A phenylalanine, next to last in the target's chain, lay against the second and third helices of a 75-residue minibinder. The target was thioredoxin from Campylobacterota, and the site was largely helical. All structures and binding effects described here were computed, and none was measured in a laboratory.

Target sequence: MELTDTNYEKIIKNNKIPVLIDFYSPTCGPCQMLIQLIDERLEKYGEENGVKVVKCNVSKNPKLASAFKIRSVPFTIAVLKDEKFKYPEIGLKHETYYFELIDKLSGKGSFFSRLFT

Starting binder sequence: NMTEEDEKGVIEWLKRVVKLSPSPDDAYREIMRSFENNVGRPPSEEERKRVLRKAKRIAEKYNERELISVLSYML

This is the structural model for those sequences.
């Protein structure tokens, strides 16, 4: 699903579930790898776990690019209720990072703390 | 204390880490990255062993052969 300057309020301000945003550029190689992962796996995994995964083309959406101060892509960030932003990350991460992030956003991630302490 | 739900979450996560990592060494690095991401610092050697032993005990409880083998390699 594409996040745009025109649908931002509907998707983000009126969201009832957490939203994971991937900011990308069409000419960015690492971006294409993350887009493929989103399209093939993360969007479906998010849907199954109550997390919306969306993509935003920074070249086509200058208002969003400016508002989020995007200086490097890929850039991912989560949006919780009341526009609380968490987990900003620059660059492509290992695939497991994104599944772990969705688990944490969905409320399933309490086991991480208990495992590590 | 970990609940049964927590333990099943650990198993699901570990299976994904192993499946998506090209080698046991890469899987190990991902486990340590997750520790750092959640705790805010790299683990000490004692913390590393404690986490891996706990993960292995959970894998053993659920008869997860591949996880047991990979975690034994990391220890």
């Amino acid at each position: 699903m594409e996040l745009t300057d025109t649908n931002y309020e509907k998707i983000i301000k009126n969201n009832k579930i957490p939203v994971l945003i991937d900011f990308y550029s069409p000419t960015c190689g690492p971006c294409q790898m993350l887009i493929q992962l989103i399209d093939e796996r993360l969007e479906k995994y998010g849907e199954e776990n109550g997390v919306k995964v969306v993509k935003c083309n920074v070249s086509k959406n200058p208002k969003l690019a400016s508002a989020f101060k995007i200086r490097s892509v890929p850039f991912t960030i989560a949006v919780l209720k009341d526009e609380k932003f968490k987990y900003p990350e620059i660059g492509l991460k290992h695939e497991t990072y994104y599944f772990e992030l969705i688990d944490k956003l969905s409320g399933k991630g309490s086991f991480f703390s208990r495992l590590f302490t | 204390n970990m609940t049964e739900e927590d333990e099943k979450g650990v198993i699901e996560w570990l299976k994904r880490v192993v499946k998506l990592s090209p080698s046991p060494d890469d899987a190990y690095r991902e486990i340590m990255r997750s520790f750092e991401n959640n705790v805010g610092r790299p683990p000490s050697e004692e913390e590393r062993k404690r986490v891996l032993r706990k993960a292995k005990r959970i894998a053993e409880k659920y008869n997860e052969r591949e996880l047991i083998s990979v975690l034994s390699y990391m220890l």

That residue, target Phe116, formed a hydrophobic patch with Phe111, Phe112 and Leu115, while target His94, Thr96 and Glu100 offered more polar ground. The starting binder served as the first working design, the best so far, on which each new design was built and against which it was judged.

The first design carried p.Ser34Met in helix 2, where the serine had hydrogen-bonded to target Glu100 and rested against Phe116. The mutation was expected to weaken binding greatly. No reliable complex emerged. Methionine is longer and lacks a hydroxyl, so it probably both crowded the site and forfeited the hydrogen bond.

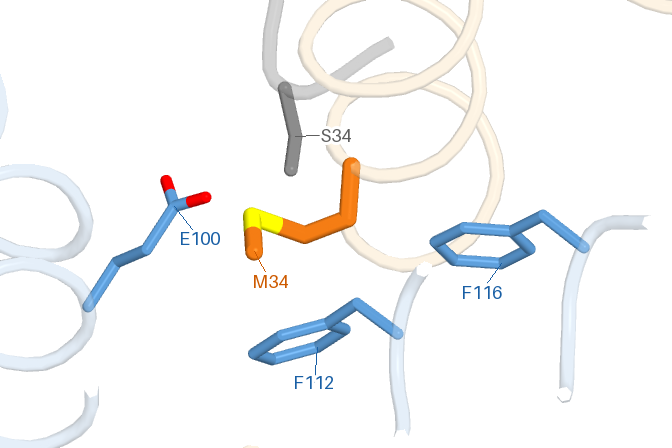
Binder p.Ser34Met with target Glu100, Phe112 and Phe116, showing the old side chain in gray, the new one in orange and target residues in blue. Each close-up shows one of several predicted models, with close polar atoms joined by dashes; the text counts only contacts that most of the models share.

Also in helix 2, p.Glu30Pro was paired with p.Arg33Ile. The glutamate had touched target His94 and hydrogen-bonded to Thr96; the arginine had met Tyr97 and formed a salt bridge with Glu100. Honestly, this mutant looked like a step backward in the predictions. Both new residues touched target His94, the proline also met Thr96, and binder Asn38 gained a hydrogen bond to target Lys104. Losing the original polar links probably outweighed these additions.

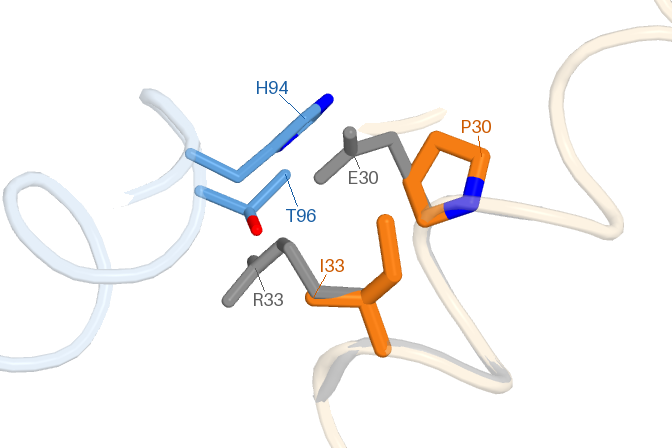
Binder p.Glu30Pro and p.Arg33Ile with target His94 and Thr96, the old binder overlaid on the new pose.

The next design combined p.Glu30Gly, at the same contact with target His94 and Thr96, and p.Asn38Lys. The helix 2 asparagine had hydrogen-bonded to target Glu100 and leaned on Phe112 and Phe116. As a result of the pair, much predicted affinity was lost. The binder could not be placed with confidence. Glycine may have loosened the helix, or lysine may have fitted poorly beside the aromatic rings.

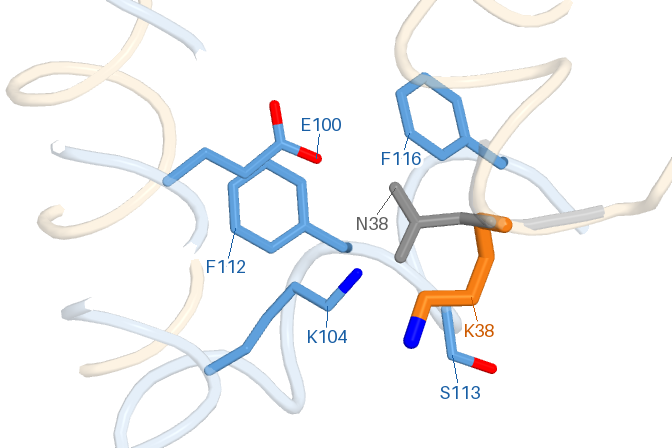
Binder p.Asn38Lys, overlaid on the earlier pose, with target Glu100, Lys104, Phe112 and Phe116.

In helix 1, p.Val10Arg came with p.Arg16Glu. The valine had sat against target Phe111 and Leu115, while the arginine had touched Phe99, hydrogen-bonded to Tyr45 and paired with Asp103. These mutations were expected to weaken the complex severely. The binding geometry was uncertain, but a charge in the hydrophobic patch and an acid facing target Asp103 were both plausible causes.

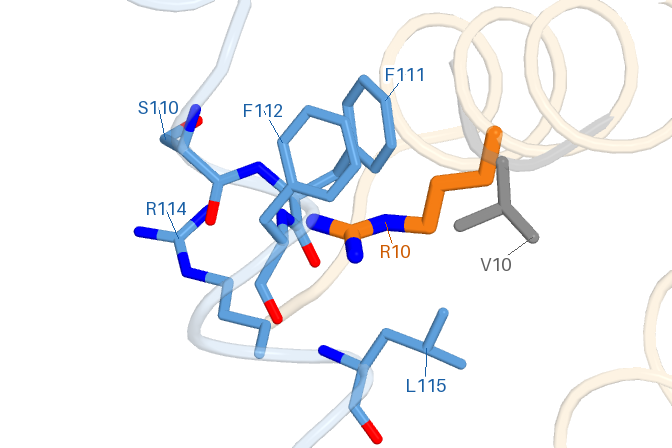
Binder p.Val10Arg, overlaid on the earlier pose, with target Phe111, Arg114 and Leu115.

Another design joined p.Met2Leu to p.Glu30Asp. The methionine, in the opening loop, had touched target Arg114 and Leu115, and the glutamate had reached His94 and Thr96. Relative to the working design, predicted affinity decreased. The leucine kept only target Arg114, and the aspartate touched Thr96 without a hydrogen bond. Binder Leu20 lost target Glu95 and Thr96, and binder Arg33 traded target Tyr97 for His94. The shorter replacements apparently lacked the necessary reach.

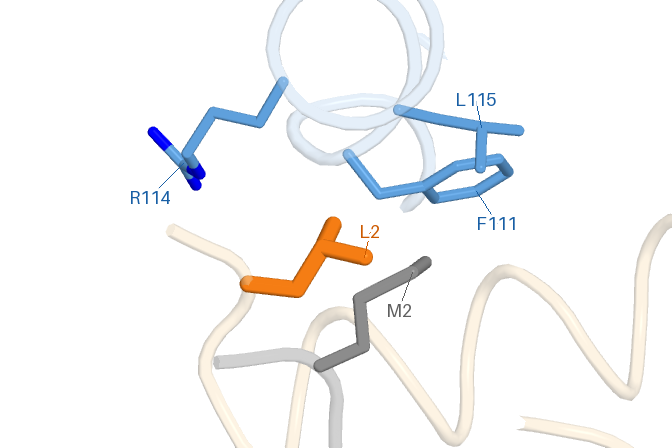
Binder p.Met2Leu with target Phe111, Arg114 and Leu115.

The single mutation p.Arg16Lys kept the positive charge at the position facing target Tyr45, Phe99 and Asp103. The prediction flagged a possible affinity loss. Lysine lay against Tyr45 and Phe99 but made neither the hydrogen bond nor the salt bridge, and binder Trp13 lost target Phe116. Charge alone seemed a poor substitute for arginine's longer reach and broad guanidinium group.

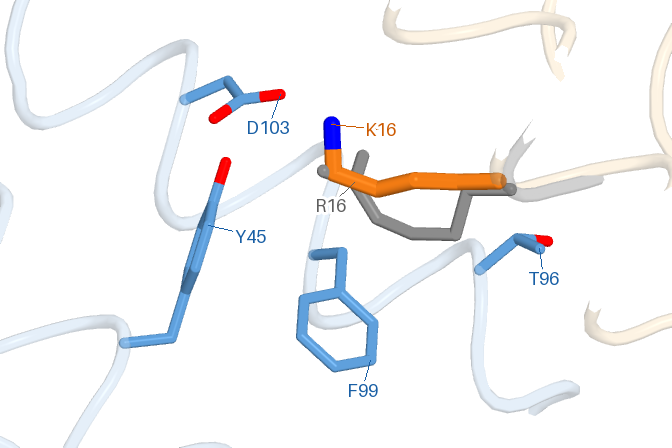
Binder p.Arg16Lys with target Tyr45, Thr96, Phe99 and Asp103.

With p.Gly9His, a side chain was added at a helix 1 position that had only grazed target Phe111. The mutation was expected to improve binding. Histidine settled against target Lys108 and Phe111, probably filling vacant space, and replacing a flexible glycine may also have steadied the helix. This became the working design.

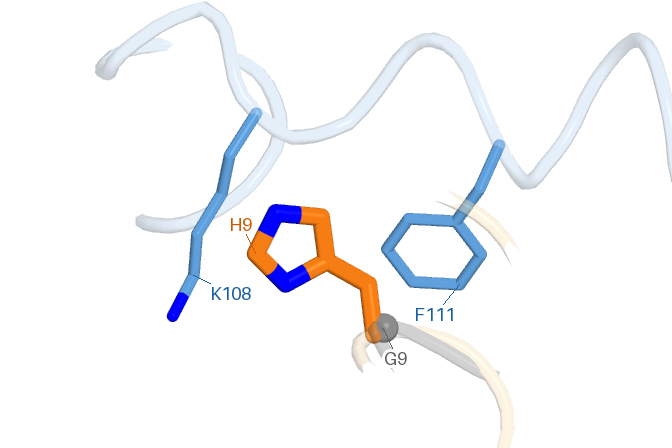
Binder p.Gly9His with target Lys108 and Phe111.

Next, p.Phe35Tyr added a hydroxyl to the helix 2 ring that rested on target Phe116. In the predictions, this mutant looked like a wash. Tyrosine kept the same contact, suggesting that the ring did the work and the hydroxyl added little. The mutation was not carried forward.

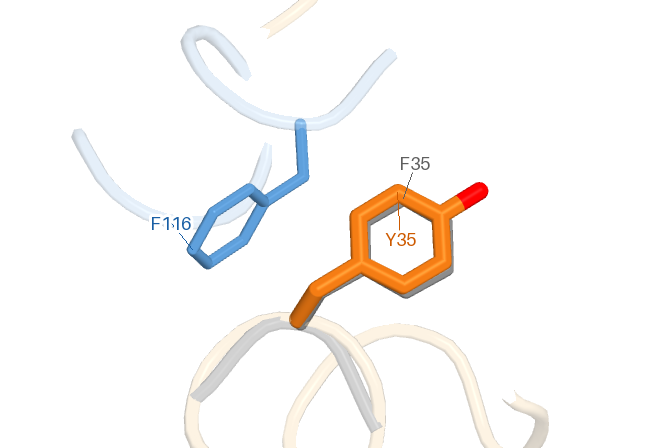
Binder p.Phe35Tyr with target Phe116.

The mutations p.Asp6Leu and p.Ser21Asn came together. The helix 1 aspartate had touched target Phe111 and formed a salt bridge with Arg114; the loop serine had brushed His94. As a result of these changes, a great deal of computed affinity was lost. Leucine met target Ser110, Phe111 and Arg114, while asparagine skimmed His94 and Thr96. New hydrogen bonds appeared elsewhere, but binder Val10, Val17 and Arg33 lost packing. The missing salt bridge was a plausible cause, though neither mutation was tested alone.

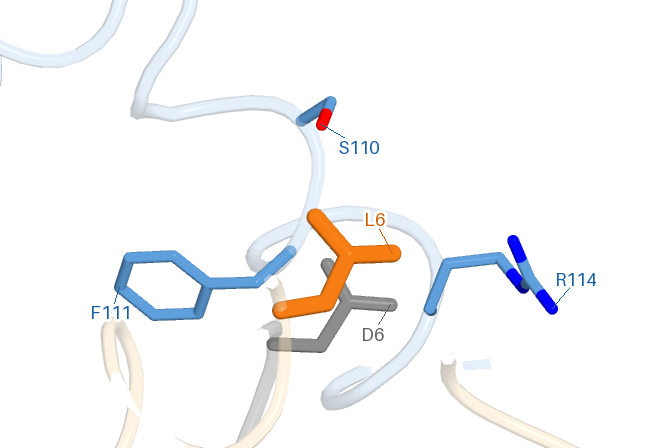
Binder p.Asp6Leu with target Ser110, Phe111 and Arg114.

In the middle of helix 1, p.Trp13Glu replaced a ring system spanning target Phe111, Phe112 and Leu115. It was expected to weaken the complex greatly. No dependable arrangement was found, probably because a small, charged side chain could not cover that hydrophobic surface and would be costly to bury.

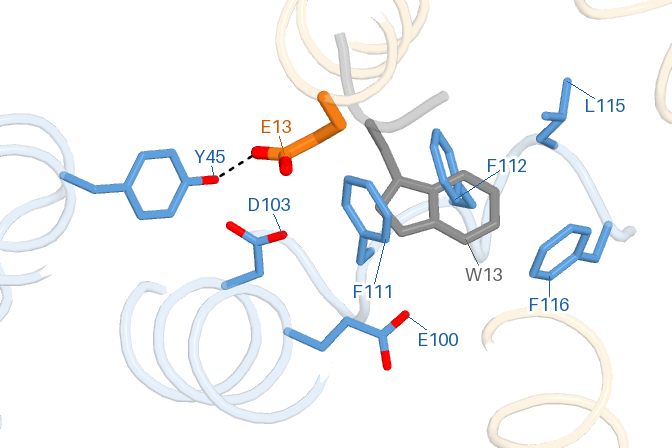
Binder p.Trp13Glu with target Phe111, Phe112, Leu115 and Phe116.

At the binder's N terminus, p.Asn1Glu changed a residue in glancing contact with target Arg114. Modelled affinity was about maintained relative to the working design. Glutamate likewise hardly reached the arginine, and a mobile, exposed chain end may have made the opposite charges of little use. The working design stayed as it was.

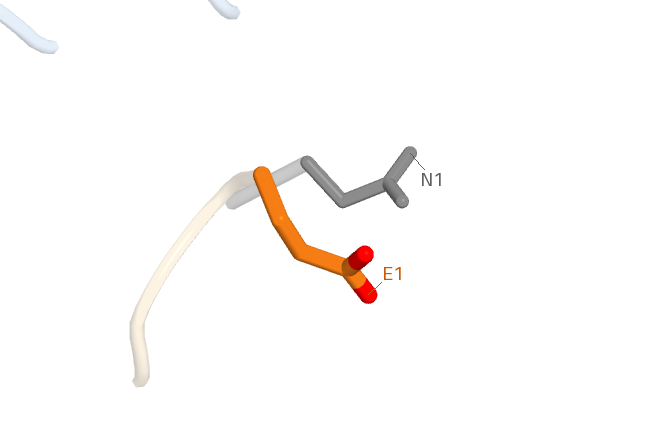
Binder p.Asn1Glu, with no target residue near enough to be drawn.

The following design carried p.Leu20Met and p.Ile31Ser. The helix 1 leucine had lain against target Glu95, Thr96 and Phe99, and the helix 2 isoleucine had just reached Phe116. The prediction flagged a possible large affinity loss. The complex was too uncertain to show contacts. Serine may have undermined the binder's own core, or flexible methionine may have fitted less snugly.

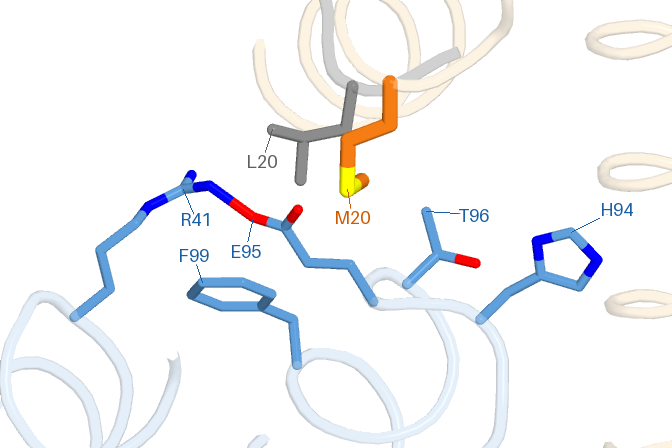
Binder p.Leu20Met with target His94, Glu95, Thr96 and Phe99.

With p.Trp13Lys, a positive charge replaced the tryptophan over target Phe111, Phe112 and Leu115. This was expected to weaken binding sharply. No trustworthy placement resulted. Since both charges fared badly here, the likely problem was the exchange of a broad nonpolar surface for a charged group of either sign.

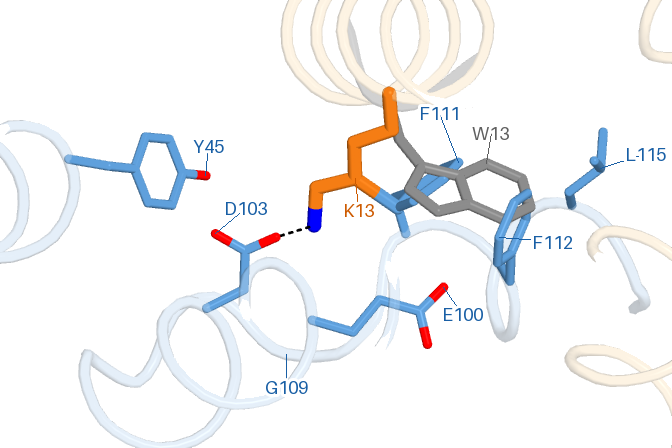
Binder p.Trp13Lys with target Phe111, Phe112 and Leu115.

The pair p.Trp13Tyr and p.Ile31Val trimmed that same tryptophan and the isoleucine at the edge of target Phe116. This mutant looked like a step backward in modelled binding. Tyrosine held target Phe111 and Phe112 but lost Leu115, which binder Val51 now touched, and binder Val31 still only grazed target Phe116. The smaller ring probably covered the patch less fully, although the valine mutation may have contributed.

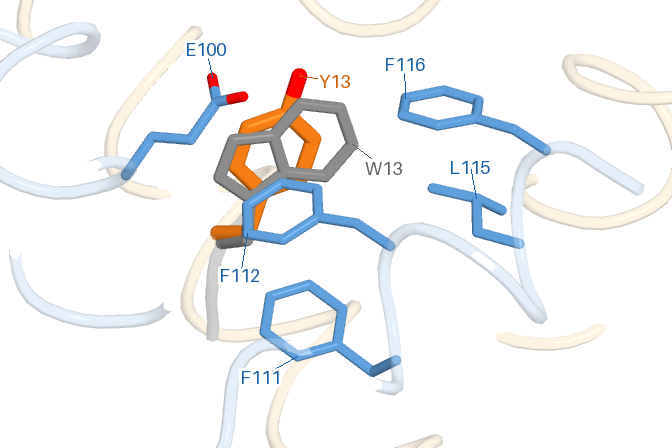
Binder p.Trp13Tyr with target Phe111, Phe112 and Leu115.

Then p.Phe35Gly removed the helix 2 side chain that leaned on target Phe116. As a result, predicted affinity was lost on a large scale. The binder had no well-defined position on the target. Given that tyrosine was tolerated, the ring probably mattered, and glycine may also have destabilized the helix.

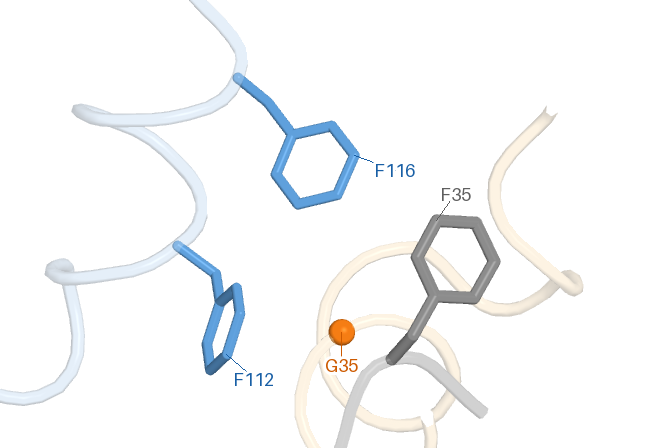
Binder p.Phe35Gly with target Phe112 and Phe116.

In helix 3, p.Ala55Lys lengthened a residue that had scarcely met target Leu115. It was expected to weaken the complex greatly. Lysine touched Leu115 and hydrogen-bonded to its backbone, and other hydrogen bonds formed to target Lys104 and Thr117. However, binder Val10 lost target Leu115, and binder His9 and Glu12 lost their packing and salt bridge, respectively, with target Lys108. The added bulk may have shifted helix 1.

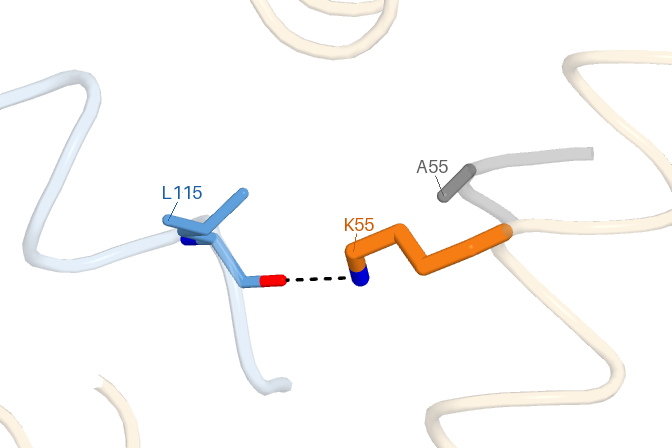
Binder p.Ala55Lys with target Leu115.

A further design combined p.Arg16Leu, at the contact with target Tyr45, Phe99 and Asp103, and p.Phe35Met, at the contact with Phe116. Against the working design, computed affinity decreased steeply. No credible complex was obtained. Losing arginine's polar group, the aromatic ring or both could have been responsible.

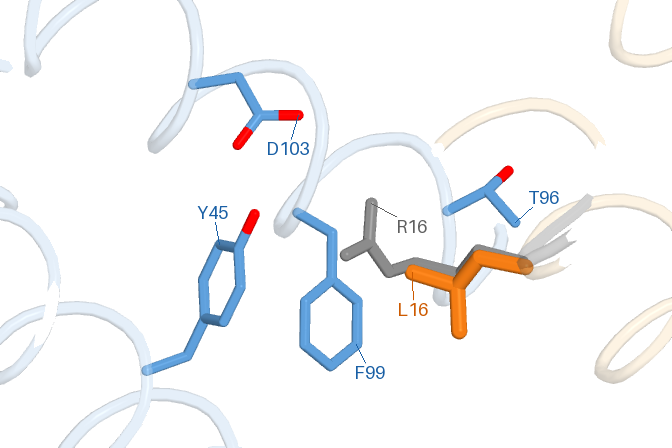
Binder p.Arg16Leu, overlaid on the earlier pose, with target Tyr45, Phe99 and Asp103.

The mutations p.Asn1Ser and p.Asn37Phe replaced two asparagines. The terminal one had brushed target Arg114, and the one in helix 2 had skimmed Tyr97, Glu100 and Lys104. The prediction flagged a possible affinity gain. Serine remained peripheral, while phenylalanine nestled against target Tyr87, Tyr97, Glu100 and Lys104. Binder Asn38 gained a hydrogen bond to target Lys104, and binder Glu30 pressed against target Thr96, though near the like-charged Glu100. The new aromatic packing was the likeliest explanation, but it was never isolated. Both mutations were kept.

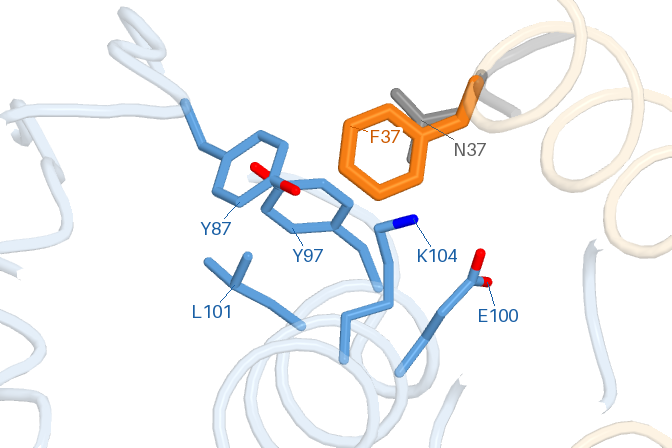
Binder p.Asn37Phe with target Tyr87, Tyr97, Glu100, Leu101 and Lys104.

The best design overall thus carried p.Asn1Ser, p.Gly9His and p.Asn37Phe. It was predicted to bind far better than the starting binder, with a confidently modelled interface.

Final binder sequence: SMTEEDEKHVIEWLKRVVKLSPSPDDAYREIMRSFEFNVGRPPSEEERKRVLRKAKRIAEKYNERELISVLSYML

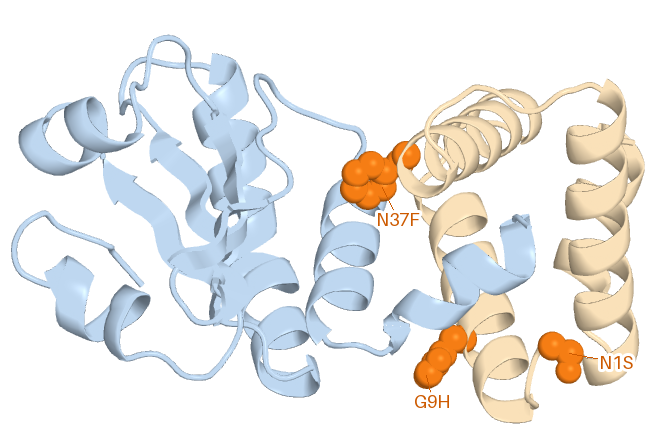
The final complex, with the target in pale blue, the binder in pale orange and the side chains from p.Asn1Ser, p.Gly9His and p.Asn37Phe as orange spheres.

The predictions favored a binder that covered the target's hydrophobic patch with tryptophan at position 13 and an aromatic ring at 35. They also favored rings where contact had been slight: histidine at 9, beside target Lys108 and Phe111, and probably phenylalanine at 37, beside target Tyr87 and Tyr97. Among the binder's polar residues, a small hydrogen-bonding serine at 34 suited target Glu100. Arginine was preferred at 16, although its links to target Tyr45 and Asp103 were absent from the final model, leaving the reason uncertain.

Paired mutations gave more tentative support to keeping binder Val10 and Leu20 for packing, and Asp6, Glu30, Arg33 and Asn38 for their polar links to target Arg114, Thr96 and Glu100. The predictions disfavored charges over the hydrophobic patch, glycine in place of interface side chains, and long residues at the small binder positions 34 and 55, even where new hydrogen bonds came with them.